User: A histidine sits among glutamates on a helical face of this ABC transporter, and a nanobody is modelled against that face.

The target is: MGNILEIKDLSKNFKGLKAVDGVSFAVEEGGITGLIGSNGAGKTTVFNMISGVFPPTAGHIIYKNKEITGMKPYHYTSMGIARTFQIMKPLASMSVLDNVASGALYGRKKYKSVKEAKEYAEEILHFTGLYERKDWLPGEMGTPFKKRLELARALATDPDMLLLDEVMAGLNPTETDEAVELIRKINENGTTILLIEHVMRAVANLCQKVVVMHHGEKITEGTPEMVMNDPYVIEIYLGKEEH

The starting nanobody is: QVQLQESGGGLVAAGGSLRLSCAASGNTDSIKITGWYRQAPGKERELVASIFSGGLADYADSVKGRFTISRDNAKNTVYLAMASLKPEDTAVYYCAAAPFDDDGFDPQDPDSYAYWGQGTQVTVSS

Predicted starting complex, target first:
Amino acid sequence: MGNILEIKDLSKNFKGLKAVDGVSFAVEEGGITGLIGSNGAGKTTVFNMISGVFPPTAGHIIYKNKEITGMKPYHYTSMGIARTFQIMKPLASMSVLDNVASGALYGRKKYKSVKEAKEYAEEILHFTGLYERKDWLPGEMGTPFKKRLELARALATDPDMLLLDEVMAGLNPTETDEAVELIRKINENGTTILLIEHVMRAVANLCQKVVVMHHGEKITEGTPEMVMNDPYVIEIYLGKEEH
Amino acid sequence: QVQLQESGGGLVAAGGSLRLSCAASGNTDSIKITGWYRQAPGKERELVASIFSGGLADYADSVKGRFTISRDNAKNTVYLAMASLKPEDTAVYYCAAAPFDDDGFDPQDPDSYAYWGQGTQVTVSS
């Protein structure tokens, strides 16, 4: 199995600040790779460059053996890259079903009608456990279901690779386990996943490989076990005093 | 107005593989989900795997990593590839399908499925 994504010497400067400095890693096709590190380590900046929010200052992004560095966001969806985003206007005023249908219509599958896109959205809602809430507004749901809706909308675009940005933030242990199971089901259906997380239990449960960032640089990578036992990684996370 | 025909069952040694097929005929455009159920002697039917018409699949914990459900829309056929078979996989395997436009549909509830095949026996020897 080859790599679906290769990041080569990726850098991003903002007015002289090196937010990302020469970062290299790969994402194996069909796998779940974690991107972890402290706040401000550059993780979201890396996601923004992969998803075309802004171009890198230097370096290369190779997706399915094709250079995609600096492409605009609308190209990424057609290539099968999706990312979760917070539900914002006007999506907050649309039903759960219409939110997911908008993802299907935005995605790379061609539908003959809104009705066809809604039929696929219903399948997504059954798969993600949101079907009973299909007519709800997102604001009527608690945080766990809002996060689930963000996943469902991204999944509806028919991605080959899914970028997950802290989708377990604010969840209790039971809700985290449910999110872990949904992410696993998505991966088992053939979607490659790159995720940013701070919940190490979830990272250890889901990921085959973890990439650690600190102050804009890659510190190490390996299995969750190798990374969690790396003395430098432990030193970085001991400064958080988190258990 | 949908008929389901299973095939591919049989006797296999532990650690072996089988591939079940469920061919659908009739008004197949109405099918939104297809599931494989199994029933061992003295036990209730249990969902093994399901696949939506759009291609998303779900699996029982007991078969994850060993079984793969897939579909061929051109042939109106759903497959269950079973690997690393164990004696506890011995059962009659049933194909089931539903249009699930009803808000009350539950993939885990056999009564939610409108159409059933006759079943195919899978026997795994130790």

With both chains numbered sequentially, not by an antibody scheme, how do they meet?

Model: All structures and binding effects here come from computation, not from the laboratory. The histidine is the target's His126, which shares a helix with Glu119, Glu123 and Phe127. The nanobody's CDR2 lies against this helix and reaches the target's Lys185 and Asn189. CDR1 contributes Lys32, CDR3 contributes Phe100, and framework Lys64 pairs with the target's Glu181.

User: What does D58F do in CDR2?

Model: It is predicted to diminish binding. Asp58 packs against the target's Lys185 and forms a salt bridge with it. Phenylalanine keeps the packing but offers the charged amine no polar partner, which probably explains the loss. The starting design stays.

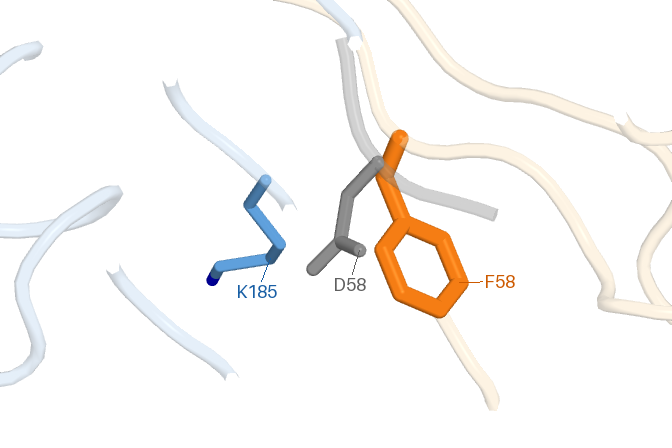
D58F beside the target's Lys185, with the old side chain gray, the new one orange and target residues blue. Throughout, dashed lines are the polar contacts of just the one model drawn; the text counts only contacts that most of the models share.

User: How about F52Y/S53T/G54I, also in CDR2?

Model: Predicted affinity rises, and this variant becomes the best design so far. Tyr52 keeps the ring's contacts with the target's Glu123, His126 and Phe127, and adds a hydrogen bond to the Phe127 backbone. Thr53 bonds to Glu123 through its backbone as well as its side chain. Ile54 retains glycine's backbone bond to Glu123 while packing against Tyr120, Glu123 and Ile124.

Elsewhere, the nanobody's Phe100 gains contact with the target's Tyr131, and Lys32 loses its salt bridge to Glu119. Fuller packing and added hydrogen bonds plausibly both help, but no single edit can be credited.

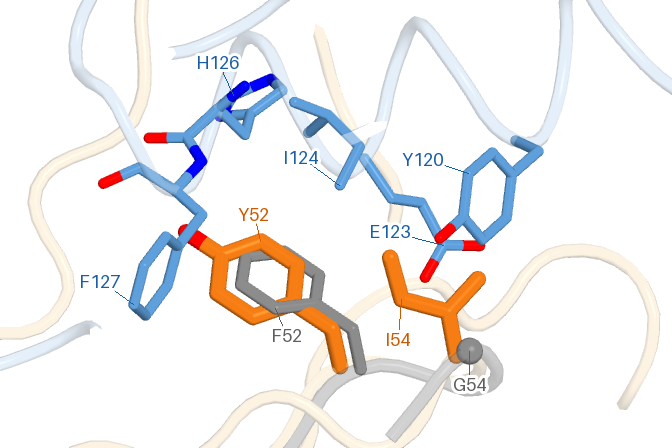
F52Y and G54I with the target's Tyr120, Glu123, Ile124, His126 and Phe127.

User: And F100L in CDR3?

Model: It outperforms the best design so far in silico and is carried forward. Leucine touches the same target residues as phenylalanine: Glu122, Glu123, His126 and Tyr131. The nanobody's Gly104 also gains a backbone hydrogen bond to the target's Glu132. A smaller hydrophobic side chain may let the loop settle more comfortably, though the contacts at position 100 do not explain the gain.

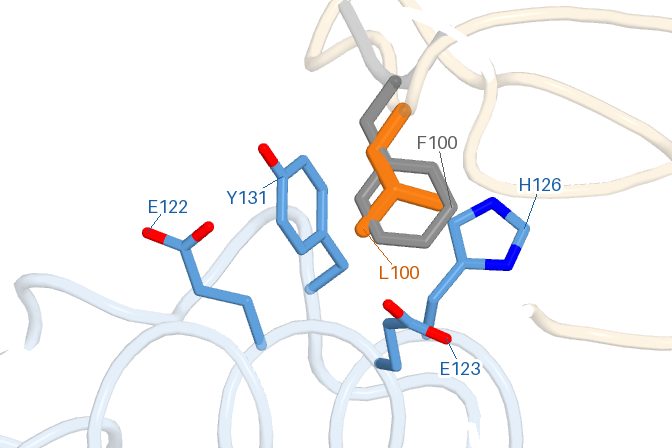
F100L among the target's Glu122, Glu123, His126 and Tyr131.

User: What happens with D101L next door?

Model: The variant is about level by the score, so Asp101 stays. Aspartate and leucine both only graze the target's Tyr131, leaving little for the change in chemistry to act on.

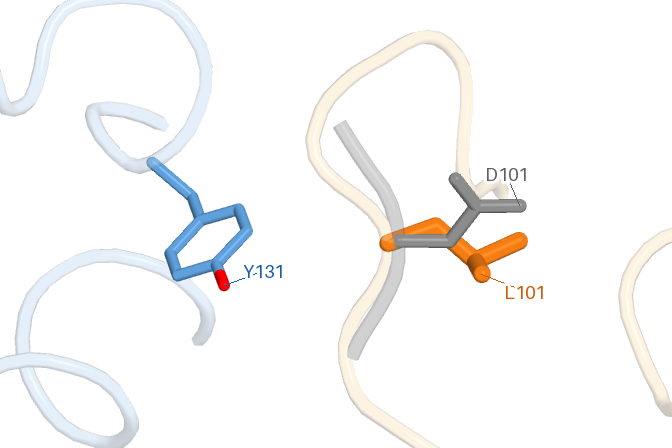
D101L near the target's Tyr131.

User: What about I54W in CDR2?

Model: It is computed to be strongly unfavorable and is dropped. Ile54 fits against the target's Tyr120, Glu123 and Ile124, whereas the tryptophan variant cannot be docked with confidence, so its contacts are unknown. The rigid indole is probably too large for a space that accommodates isoleucine.

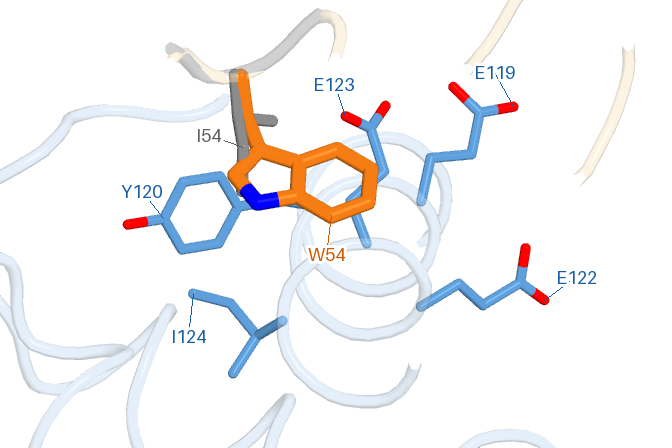
I54W laid onto the earlier design's pose, with the target's Glu119, Tyr120, Glu122, Glu123 and Ile124.

User: How does K32R/D106G fare, spanning CDR1 and CDR3?

Model: The pair is predicted to boost binding, and both edits join the best design so far. Lys32 only brushes the target's Glu123. Arg32 packs against it, forms salt bridges with Glu122 and Glu123, and hydrogen-bonds to the Glu119 backbone. Its broad guanidinium group can serve several acceptors at once, which suits this acidic patch.

Position 106 has no lasting target contact as either residue. The nanobody also gives up the Gly104 bond to Glu132 and the packing of Phe105 against His126. Arginine offers the more visible explanation, but an effect of glycine on the loop cannot be excluded.

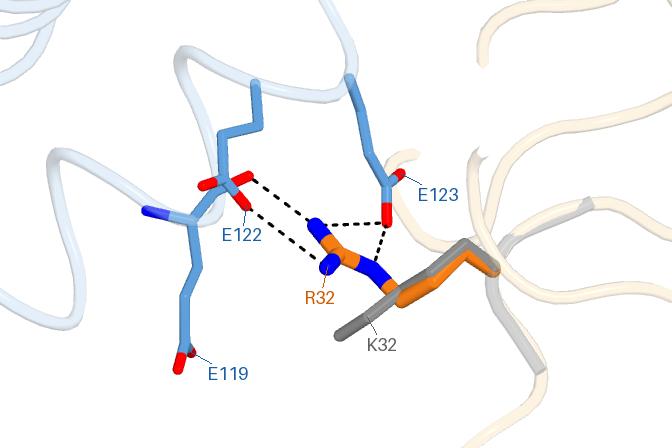
K32R facing the target's Glu119, Glu122 and Glu123.

User: What does D101L do in this background?

Model: Predicted affinity is essentially unchanged, and the edit is not kept. Either side chain at 101 makes only glancing contact with the target's His126 and Tyr131, so leucine finds little to bury itself against.

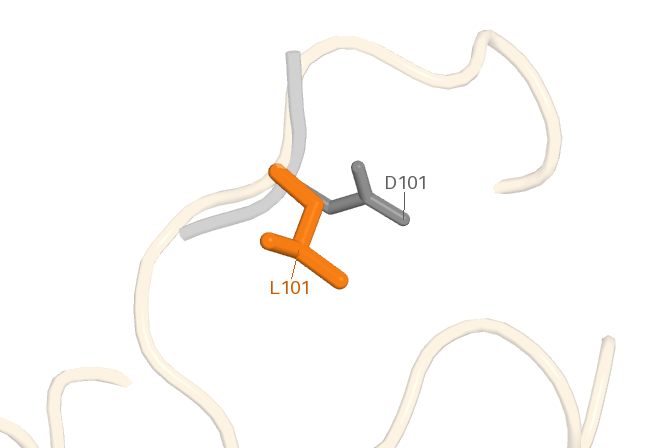
D101L, with no target residue close enough to be drawn.

User: And D58N in CDR2?

Model: It is computed to be roughly neutral, so Asp58 remains. A hydrogen bond to the target's Lys185 replaces the salt bridge and packing. Taken with the phenylalanine result, this suggests that the lysine wants a polar partner, though not necessarily a charged one.

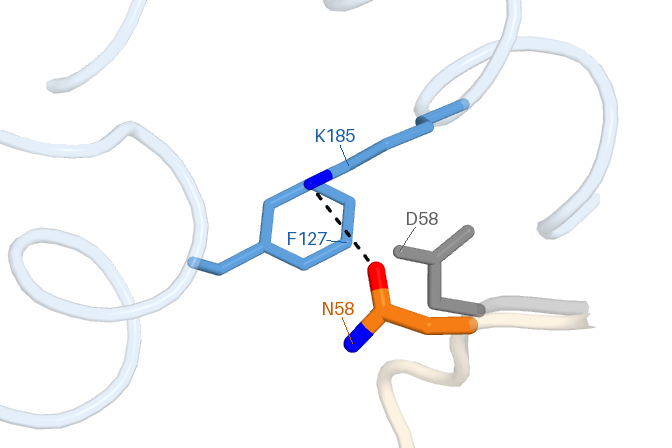
D58N with the target's Phe127 and Lys185.

User: What comes of P107Q in CDR3?

Model: This variant is superior by the score and becomes the best design so far. Proline hardly reaches the target's His126, while glutamine hydrogen-bonds to it. The nanobody's Asp101 now bonds to His126 too. An imidazole can both donate and accept hydrogen bonds, so surrounding it with polar groups is a likely source of the gain. Removing proline may also free the loop to adjust.

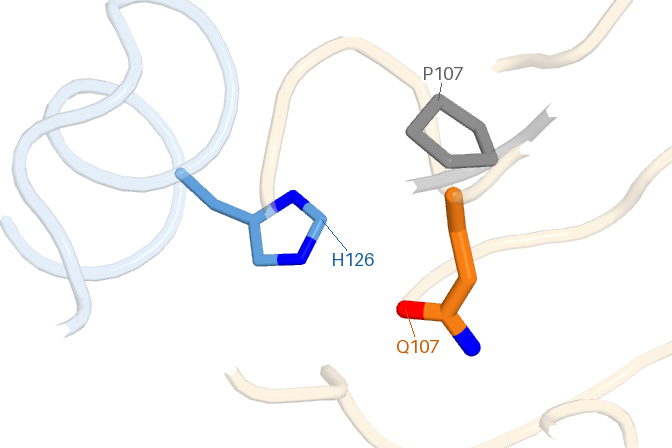
P107Q beside the target's His126.

User: How does D101L/D102P compare in the same loop?

Model: It underperforms in silico, and neither edit is kept. Leu101 preserves the backbone hydrogen bond to the target's His126 but cannot make aspartate's side-chain bond. Position 102 skims the target's Tyr131 and Glu132 before and after. The nanobody's Asp103 also moves near Glu132, bringing like charges together. The lost bond and the repulsion could each contribute.

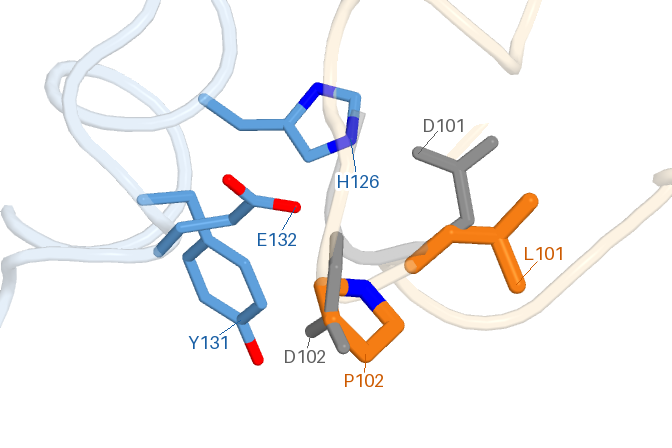
D101L and D102P with the target's His126, Tyr131 and Glu132.

User: What about I54T/L100M, across CDR2 and CDR3?

Model: Predicted affinity falls steeply, so the best design so far stands. Thr54 adds a hydrogen bond to the target's Glu123 but loses contact with Ile124. Met100 gains a backbone bond to the target's Tyr131 but no longer packs against Glu122. The nanobody's Asp101 loses its side-chain bond to His126, and its Asp61 approaches the like-charged Glu181 of the target. The new hydrogen bonds apparently fail to offset these costs, though the two edits' shares cannot be separated.

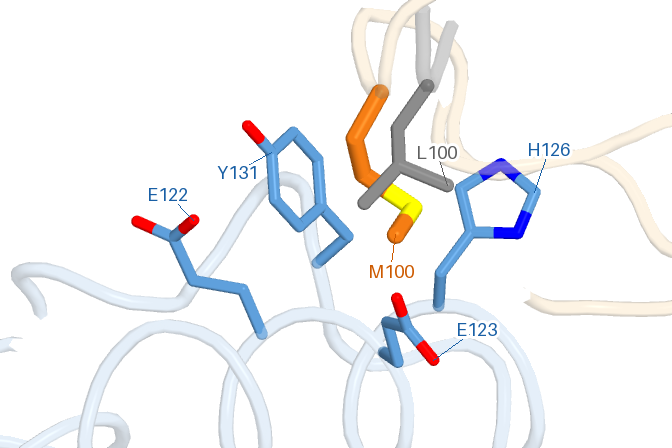
L100M with the target's Glu122, Glu123, His126 and Tyr131.

User: What does D102P do alone?

Model: It is inferior by the score and is set aside. Proline, like aspartate, is only at the fringe of the target's Tyr131 and Glu132, yet neighboring Asp101 loses its side-chain bond to His126. Proline's constrained backbone may shift the loop. This edit could therefore account for the D101L/D102P result without help from leucine.

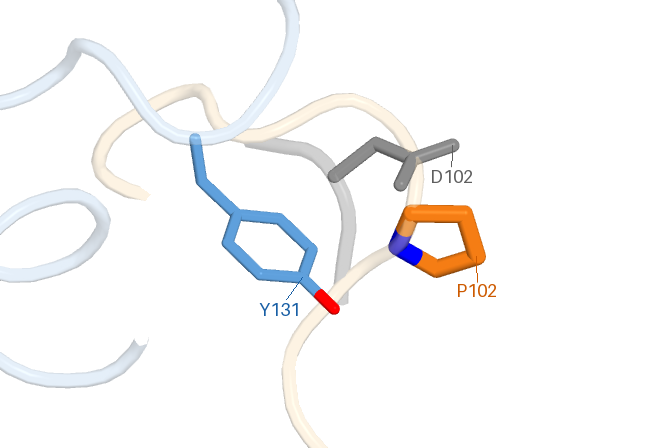
D102P near the target's Tyr131.

User: And Y52H/L100S/D101Q, in CDR2 and CDR3?

Model: The combination is predicted to diminish binding severely and is discarded. No reliable pose emerges, so only the old contacts can be described. Tyr52 packs along the target's helix and bonds to His126 and the Phe127 backbone. Leu100 packs against Glu122, Glu123, His126 and Tyr131, and Asp101 bonds to His126. Smaller, more polar residues at 52 and 100 probably sacrifice packing, but all three edits disturb partners of the histidine, and none can be singled out.

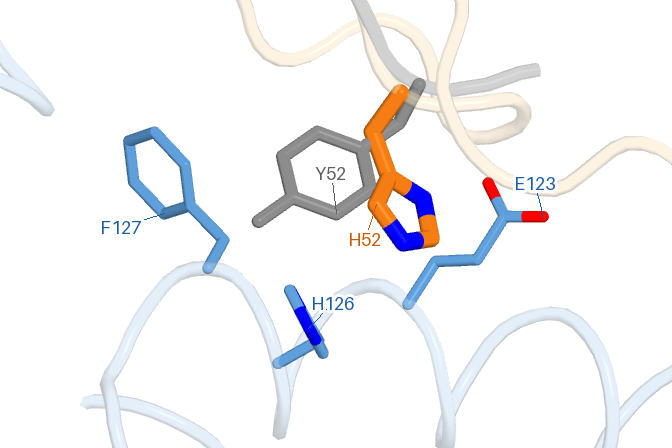
Y52H laid onto the earlier design's pose, with the target's Glu123, His126 and Phe127.

User: How does Y52F/I54G/D58I do in CDR2?

Model: It underperforms by a wide margin in silico and is not adopted. Its placement on the target is too uncertain to give contacts. The edits remove the Tyr52 hydroxyl, the Ile54 side chain that meets the target's Tyr120 and Ile124, and the polar partner of its Lys185. The starting design does dock with Phe52 and Gly54, so the result may reflect these losses adding up in this background.

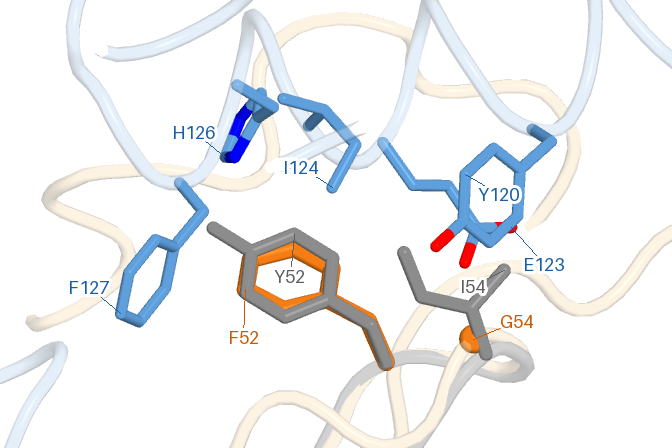
Y52F and I54G laid onto the earlier design's pose, with the target's Tyr120, Glu123, Ile124, His126 and Phe127.

User: Which design is best overall?

Model: The one carrying K32R/F52Y/S53T/G54I/F100L/D106G/P107Q. It is far superior to the start by the score, and its interface is predicted with confidence.

Its sequence is: QVQLQESGGGLVAAGGSLRLSCAASGNTDSIRITGWYRQAPGKERELVASIYTIGLADYADSVKGRFTISRDNAKNTVYLAMASLKPEDTAVYYCAAAPLDDDGFGQQDPDSYAYWGQGTQVTVSS

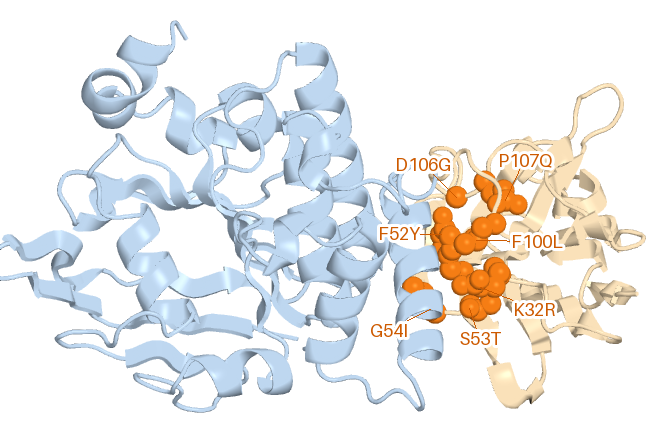
The whole final complex, with the target pale blue, the nanobody pale orange and side chains that differ from the start as orange spheres.

User: What does this target want from a binder?

Model: The predictions favor close packing along the helix bearing Glu123 and His126, with polar partners for both. On the nanobody, that means tyrosine at 52, threonine at 53 and isoleucine at 54, which are supported as a group, and leucine at 100. Arginine at 32 suits the target's glutamates. Gln107 and Asp101 hydrogen-bond to His126, aided by the backbones of Gly104 and Phe105.

On the other side of the site, the predictions favor aspartate or asparagine at 58 for the target's Lys185. The nanobody's Leu56 and Ala57 meet Asn189, and its Lys64 pairs with Glu188 in the final model.

They argue against tryptophan at 54, phenylalanine at 58 and proline at 102, and against combinations that give up packing at 52, 54 or 100. Leucine at 101 brings no predicted benefit, and extra hydrogen bonds are no assurance of a gain when the surrounding fit suffers.